# Substitutions in a nanobody designed against a DUF5615 domain-containing protein

Target, a DUF5615 domain-containing protein from the Terrabacteria group (possibly a single domain of it): MNFLVDENMPRNLAAAIVELGFSAEDVRDIGLRGRPDTEVMEAATKNDAIIITRDRGLADPRGWSEDFTAGAIFVNLPSDTPAKTVNDKVLDLIANRLPESLLGAVTNLEPRRAISRPIRRKSK

Starting nanobody (VHH, 115 residues): EVQLVESGGGLVQTGDSLRLSCAASGSLDSYPASAWFRQAPGKQRELVARVAKSGGTYYADFAKVRFTISRDTAKQTVYLQMSSLRPEDTAVYYCAVESQRRSYWGQGTQVTVSS

The predicted pose of the binder on its target:
């Protein structure tokens, strides 16, 4: 699975995801720091990457182009959650999930649960 | 397309050890990671352990102390060494490898732990 880590996530999360055997990039490392959500979405579409973000708007499929099918993980943890705990929860989520359950879905990661909802796709 | 064949399952006693093997029909290095999952009757399938081709490992909490995942690239085989087995470890154990958008599975091997 490929992941694109938004700038509101801990700086070392992308590297930790790579250590699990996945592909991941941080938007700050690919010239997207401070850029509009549309540019982040374009990068995620190009790489077929699941977006990991604390931004509710970026994780809302109603705002996605039809070309983006990889999905998102909405990190819905309290704002004072330590970076290590954020990383541990994200790593636990992606390590325990199959590609089929995360791809094509929005996953809401809460302190004590994670709920994936498939993106509804209209026929052509 | 890889084919995976699990072996080493069976009926064992509480406290026994068991080594599961997963033979791949192709190169495991073509896949970012290999994993063992299990499914007990009436439960959802759950991760046991994962090993990346880079060598990184990840274990479910119930497996961290008692189980070890490894791979042998010369034999194209993934192993799960299980120790101190308990009745709650009774399940069908599945080997898996993962690509970008898909997982590929063996048929599973039954492990039954009697009291």
């Amino acid at each position: 699975m490929n992941f694109l880590v938004d700038e509101n996530m801990p700086r070392n999360l992308a590297a930790a995801i790579v250590e699990l055997g996945f592909s991941a990039e941080d938007v700050r490392d690919i010239g997207l720091r401070g850029r509009p959500d549309t540019e982040v979405m374009e990068a995620a579409t190009k790489n077929d990457a699941i977006i990991i973000t604390r931004d509710r708007g970026l994780a809302d499929p109603r705002g996605w182009s039809e070309d983006f099918t990889a999905g998102a993980i909405f990190v819905n943890l309290p704002s004072d959650t330590p970076a290590k705990t954020v990383n541990d929860k994200v790593l636990d989520l992606i390590a325990n999930r199959l590609p089929e359950s995360l791809l094509g879905a929005v996953t809401n990661l809460e302190p004590r649960r994670a709920i994936s909802r498939p993106i509804r796709r209209k026929s052509k | 397309e890889v084919q995976l064949v699990e072996s080493g399952g069976g009926l064992v006693q509480t406290g026994d050890s068991l080594r599961l093997s997963c033979a791949a029909s192709g190169s495991l290095d073509s896949y970012p990671a290999s994993a063992w999952f299990r499914q007990a009757p009436g439960k959802q399938r759950e991760l046991v352990a994962r090993v990346a081709k880079s060598g990184g490992t990840y274990y479910a909490d119930f497996a961290k102390v008692r189980f070890t995942i490894s791979r042998d690239t010369a034999k194209q085989t993934v192993y799960l060494q299980m120790s101190s087995l308990r009745p709650e470890d009774t399940a069908v154990y599945y080997c898996a490898v993962e690509s970008q958008r898909r997982s590929y599975w063996g048929q599973g091997t039954q492990v039954t732990v009697s009291s």

The target site combines helical residues E19, L20, D92, A95, N96, P99 and E100 with loop residues M1, G21, F22, D48, L98 and L103. Numbering is sequential along each chain and follows no antibody scheme. All structures are computed, and the effect of each substitution is inferred from the modelled interface, not measured.

In the starting model, the binder's framework residues F37 and W105 rest against target L98, and its L47 meets target A95. In CDR2, R50 contacts target F22 and A95, while Y58 contacts target L20, D92 and A95. In CDR3, E98 lies against target P99, Q100 reaches the target's N-terminus and D48, R101 pairs with target D48, and S103 hydrogen-bonds to target E100.

Each variant is built from and compared with the incumbent, the best design up to that point. All substitutions are in the binder.

## R101->I and R102->K

With R101->I and R102->K in CDR3, the predicted effect is negative. In the incumbent, R101 forms a salt bridge with target D48 and lies against target L103, whereas R102 only grazes target P99 and E100. The variant cannot be placed reliably on the target. Isoleucine cannot form the salt bridge, a plausible cause, although the two substitutions are not tested separately.

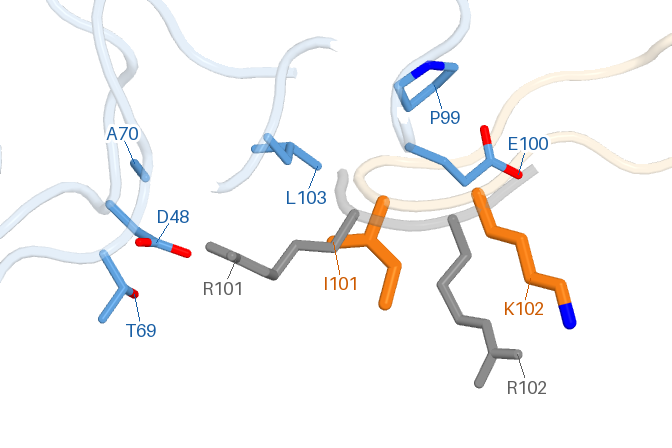
R101->I and R102->K near target D48, P99, E100 and L103, with old side chains in gray, new ones in orange and target residues in blue. The close-ups each come from a single predicted structure, whose polar contacts are dashed; only those that persist from model to model count as bonds in the text.

## R50->I and S103->N

The variant combining R50->I in CDR2 with S103->N in CDR3 comes out far behind in the prediction. Binder R50 had leaned on target F22 and A95 and hydrogen-bonded to the A95 backbone, while S103 had bonded to target E100 through both backbone and side chain. No dependable pose remains. Isoleucine lacks arginine's reach and donor groups, and asparagine may fit poorly in place of a small hydroxyl; either could be responsible.

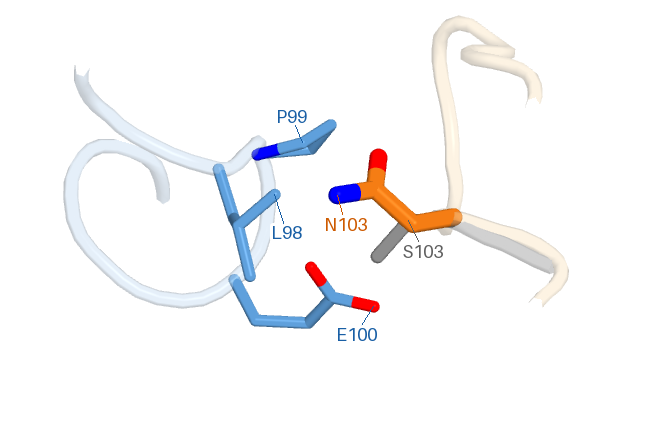
S103->N beside target L98, P99 and E100, with the variant overlaid on the earlier design's pose.

## P32->T and E98->I

For P32->T in CDR1 together with E98->I in CDR3, the predicted effect is positive. Binder position 32 brushes target G21 both before and after, and position 98 keeps its contact with target P99. Elsewhere, binder R50 shifts its hydrogen bond from the backbone of target A95 to that of L20, and binder Q100 loses its bonds to the backbones of target N2 and D48.

Isoleucine plausibly suits the nonpolar surface around target P99 better than a carboxylate does, but the gain cannot be assigned to one substitution. Both are carried forward in the new incumbent.

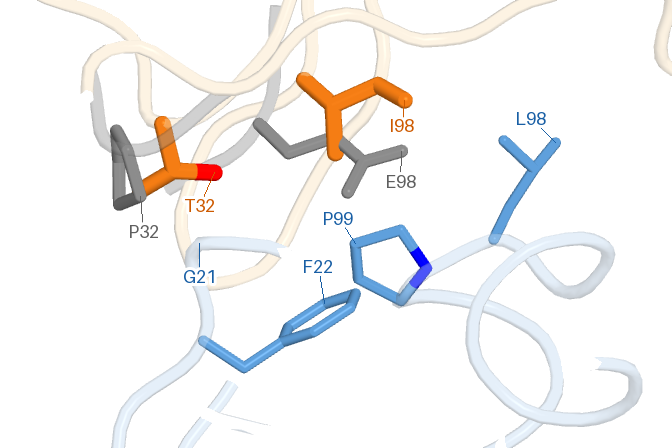
E98->I and P32->T with target G21, F22, L98 and P99.

## I98->L and Q100->L

Pairing I98->L with Q100->L in CDR3 has a strongly negative predicted effect. The incumbent's I98 sits against target P99, and its Q100 hydrogen-bonds to the backbone of target M1. The variant's placement is too uncertain for contacts to be read. Leucine at 100 removes a polar group facing the target's N-terminus, which may matter, though this pair alone cannot establish it.

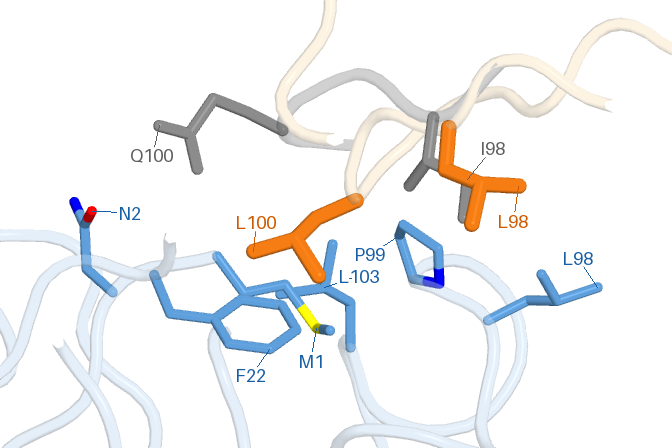
Q100->L and I98->L near target M1, N2, L98 and P99, with the variant overlaid on the earlier design's pose.

## A52->P and S99->F

A52->P in CDR2 and S99->F in CDR3 together leave the variant far behind in the prediction. Both original residues are marginal to the interface, with A52 skimming target L20 and G21 and S99 skimming target P99, yet the variant finds no reliable binding mode. Lost contacts explain little here. Proline may distort CDR2, or phenylalanine may crowd CDR3.

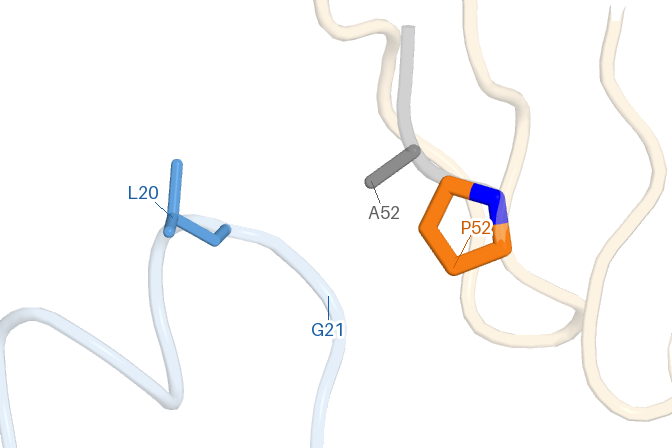
A52->P next to target L20 and G21.

## G56->T

G56->T in CDR2 comes out ahead in the prediction. The glycine hardly reaches target E19, whereas threonine hydrogen-bonds to the E19 backbone and nestles against target L20. Binder I98 also gains a contact with target L98. A hydroxyl and a methyl on one short side chain appear well matched to a backbone group beside an exposed leucine. This variant becomes the incumbent.

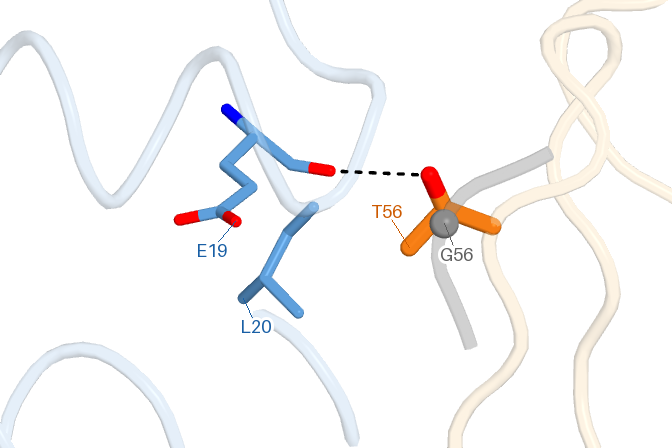
G56->T with target E19 and L20.

## I98->V

The predicted effect of I98->V is negative. Isoleucine touches both target L98 and P99, while valine reaches only P99. Valine keeps the branching but is one carbon smaller, suggesting that the amount of nonpolar bulk matters at this CDR3 position. The incumbent retains I98.

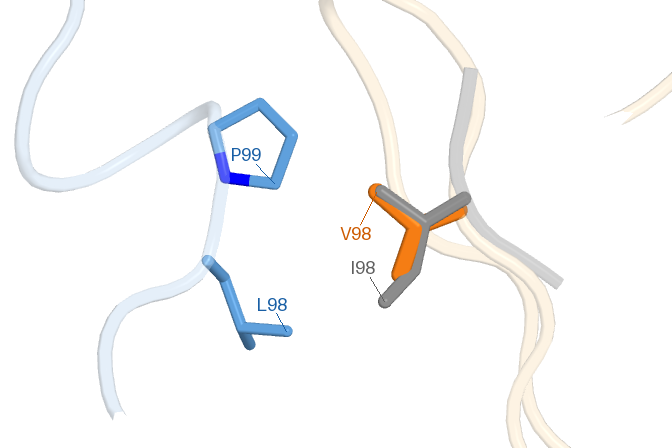
I98->V with target L98 and P99.

## Y58->K and Q100->I

Introducing Y58->K in CDR2 and Q100->I in CDR3 puts the variant far behind in the prediction. Binder Y58 had covered target L20 and A95 and hydrogen-bonded to target D92, and Q100 had bonded to target M1 and N2. The modelled complex is now unreliable. Lysine could in principle pair with D92 but offers no flat ring, and isoleucine has no side-chain hydrogen-bonding groups. Their separate contributions are unresolved.

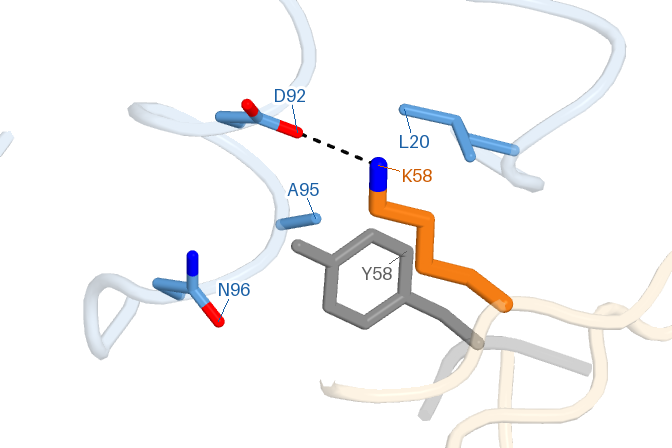
Y58->K among target L20, D92, A95 and N96.

## T56->S

T56->S comes out behind in the prediction. Serine still touches and hydrogen-bonds to target E19, but threonine's bond to the E19 backbone and its contact with target L20 are gone. Elsewhere, binder Q100 gains a backbone-to-backbone bond with target M1, and binder I98 loses touch with target L98. Since serine keeps the hydroxyl, threonine's methyl is probably part of its advantage, and T56 stays.

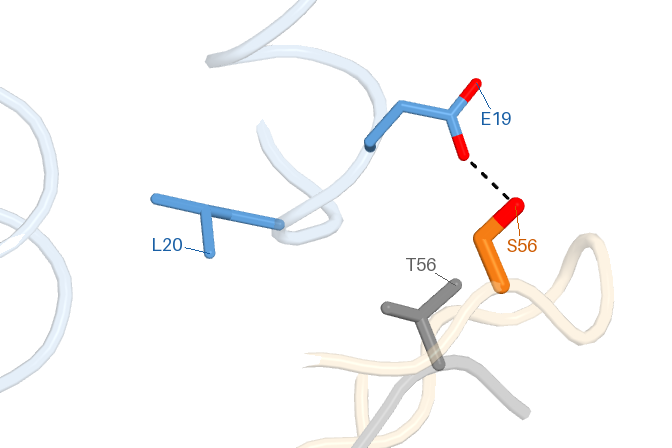
T56->S with target E19 and L20.

## Y58->A

On its own, Y58->A has a strongly negative predicted effect. Alanine makes no consistent contact with the target, giving up the tyrosine's contacts with target L20 and A95 and its hydrogen bond to D92. New contacts, from binder A52 to target G21 and from binder R101 to target T69, do not compensate. This isolates Y58 as important, presumably because it serves nonpolar and acidic neighbours at once.

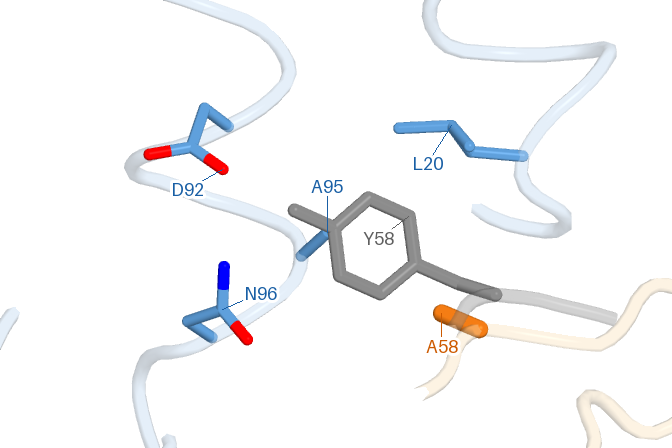
Y58->A among target L20, D92, A95 and N96.

## S99->T

With S99->T in CDR3, the predicted effect is neutral. Either residue makes only glancing contact with target P99, so the extra methyl seems to have little to engage. Binder I98 loses its contact with target L98 without evident cost. The incumbent keeps S99.

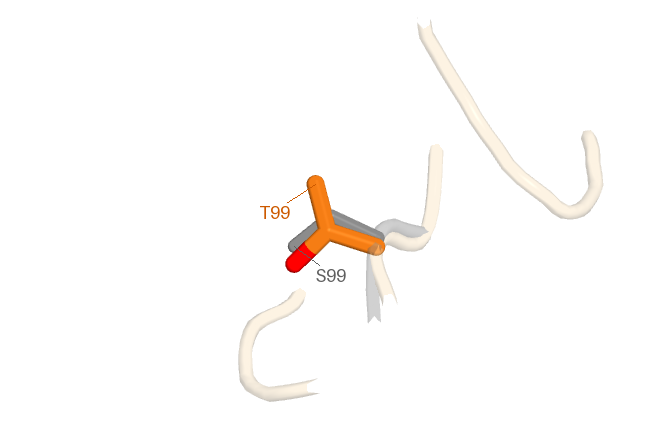
S99->T, with no target residue close enough to be drawn.

## I98->S

I98->S falls far behind in the prediction. Serine still meets target P99 but no longer reaches target L98. Valine shows the same contact pattern with a smaller penalty, so the contacts alone do not explain the size of the drop. A small polar side chain probably covers this hydrophobic patch poorly.

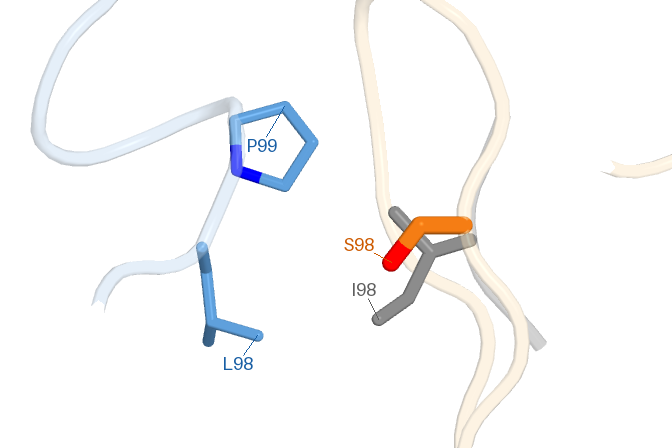
I98->S with target L98 and P99.

## R50->N and S103->Y

For R50->N combined with S103->Y, the predicted effect is strongly negative. In the incumbent, R50 lies against target F22 and hydrogen-bonds to the backbone of target L20, while S103 bonds to target E100. The variant has no trustworthy pose. Asparagine may be too short for the first role and tyrosine too bulky for the second. As before, the two positions change together, so neither is singled out.

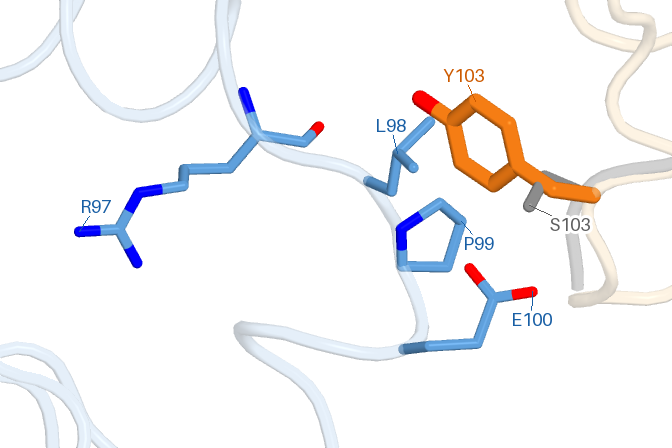
S103->Y near target R97, L98, P99 and E100, with the variant overlaid on the earlier design's pose.

## I98->L

I98->L alone comes out about level with the incumbent in the prediction. The new leucine keeps the contact with target P99 and loses that with target L98, while binder R50 gains one with target A95. Hydrophobic size therefore seems to matter more than this particular contact with target L98. The result also points to Q100->L, alone or in combination, as the source of the earlier double variant's large deficit. I98 is retained.

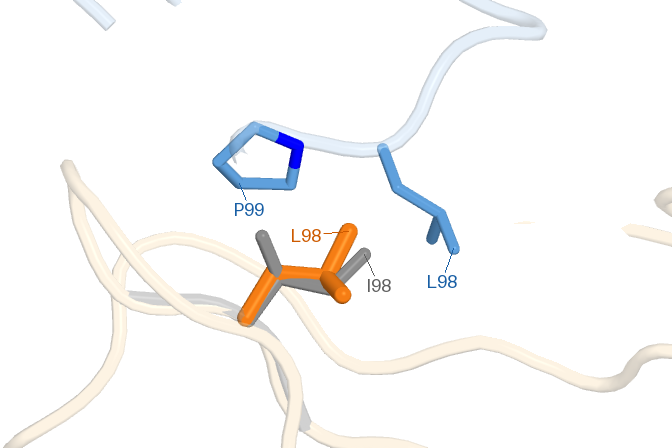
I98->L with target L98 and P99.

## Y58->G

The prediction places Y58->G far behind. Glycine removes the ring that lies across target L20 and A95 and the hydroxyl that bonds to target D92, and no credible pose is obtained. Added backbone flexibility may contribute, but the alanine result suggests that losing the tyrosine side chain is enough for a large penalty.

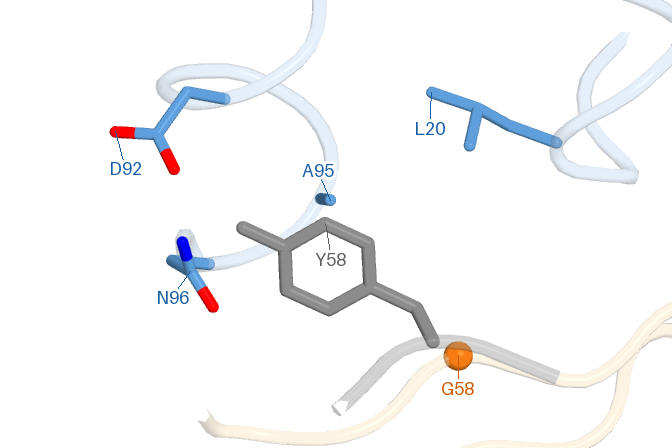
Y58->G among target L20, D92, A95 and N96.

## T32->E

For T32->E in CDR1, the predicted effect is positive. The incumbent's threonine has no persistent target contact, whereas the longer glutamate hydrogen-bonds to the backbone of target M1. Its carboxylate may also suit the positive charge expected at a free N-terminus, a feature that could differ if this domain belongs to a longer chain. E32 is carried forward.

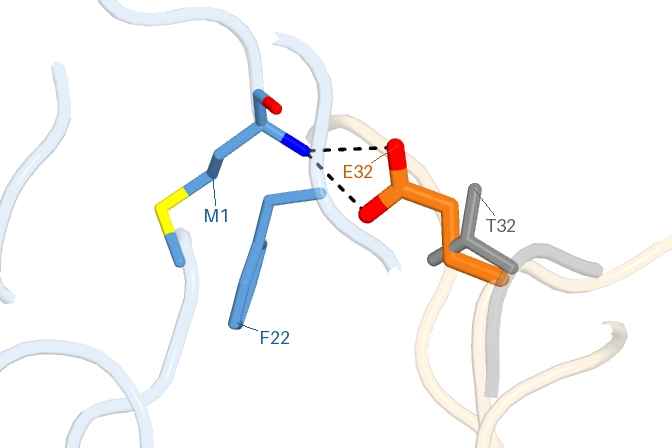
T32->E with target M1 and F22.

## Final design

The best design overall differs from the start by P32->E, G56->T and E98->I. It comes out far ahead of the starting nanobody in the prediction, although its modelled interface is only moderately confident.

Final sequence: EVQLVESGGGLVQTGDSLRLSCAASGSLDSYEASAWFRQAPGKQRELVARVAKSGTTYYADFAKVRFTISRDTAKQTVYLQMSSLRPEDTAVYYCAVISQRRSYWGQGTQVTVSS

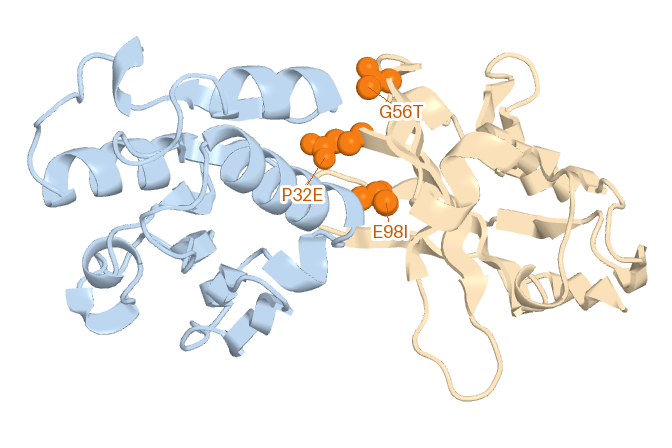
The whole final complex, with the target in pale blue, the binder in pale orange and side chains that differ from the start as orange spheres.

## What the predictions favor against this target

The predictions favor tyrosine at binder position 58, covering target L20 and A95 and hydrogen-bonding to D92 and N96. Position 56 does best with threonine, which engages both the target's E19 backbone and L20. Position 98 calls for a hydrophobic side chain the size of isoleucine or leucine against target P99, near where the binder's F37 and W105 cover target L98. At position 32, glutamate is favored, reaching the backbone of target M1.

Binder R50 at target L20 and F22, R101 at target D48, and S103 at target E100 supply further polar contacts. These residues and Q100 appear worth keeping, though the evidence comes only from paired substitutions.

The predictions disfavor stripping the ring from binder position 58, placing valine or especially serine at 98, and using glycine or serine at 56. Position 99 tolerates threonine, but phenylalanine there combined with proline at 52 is strongly disfavored.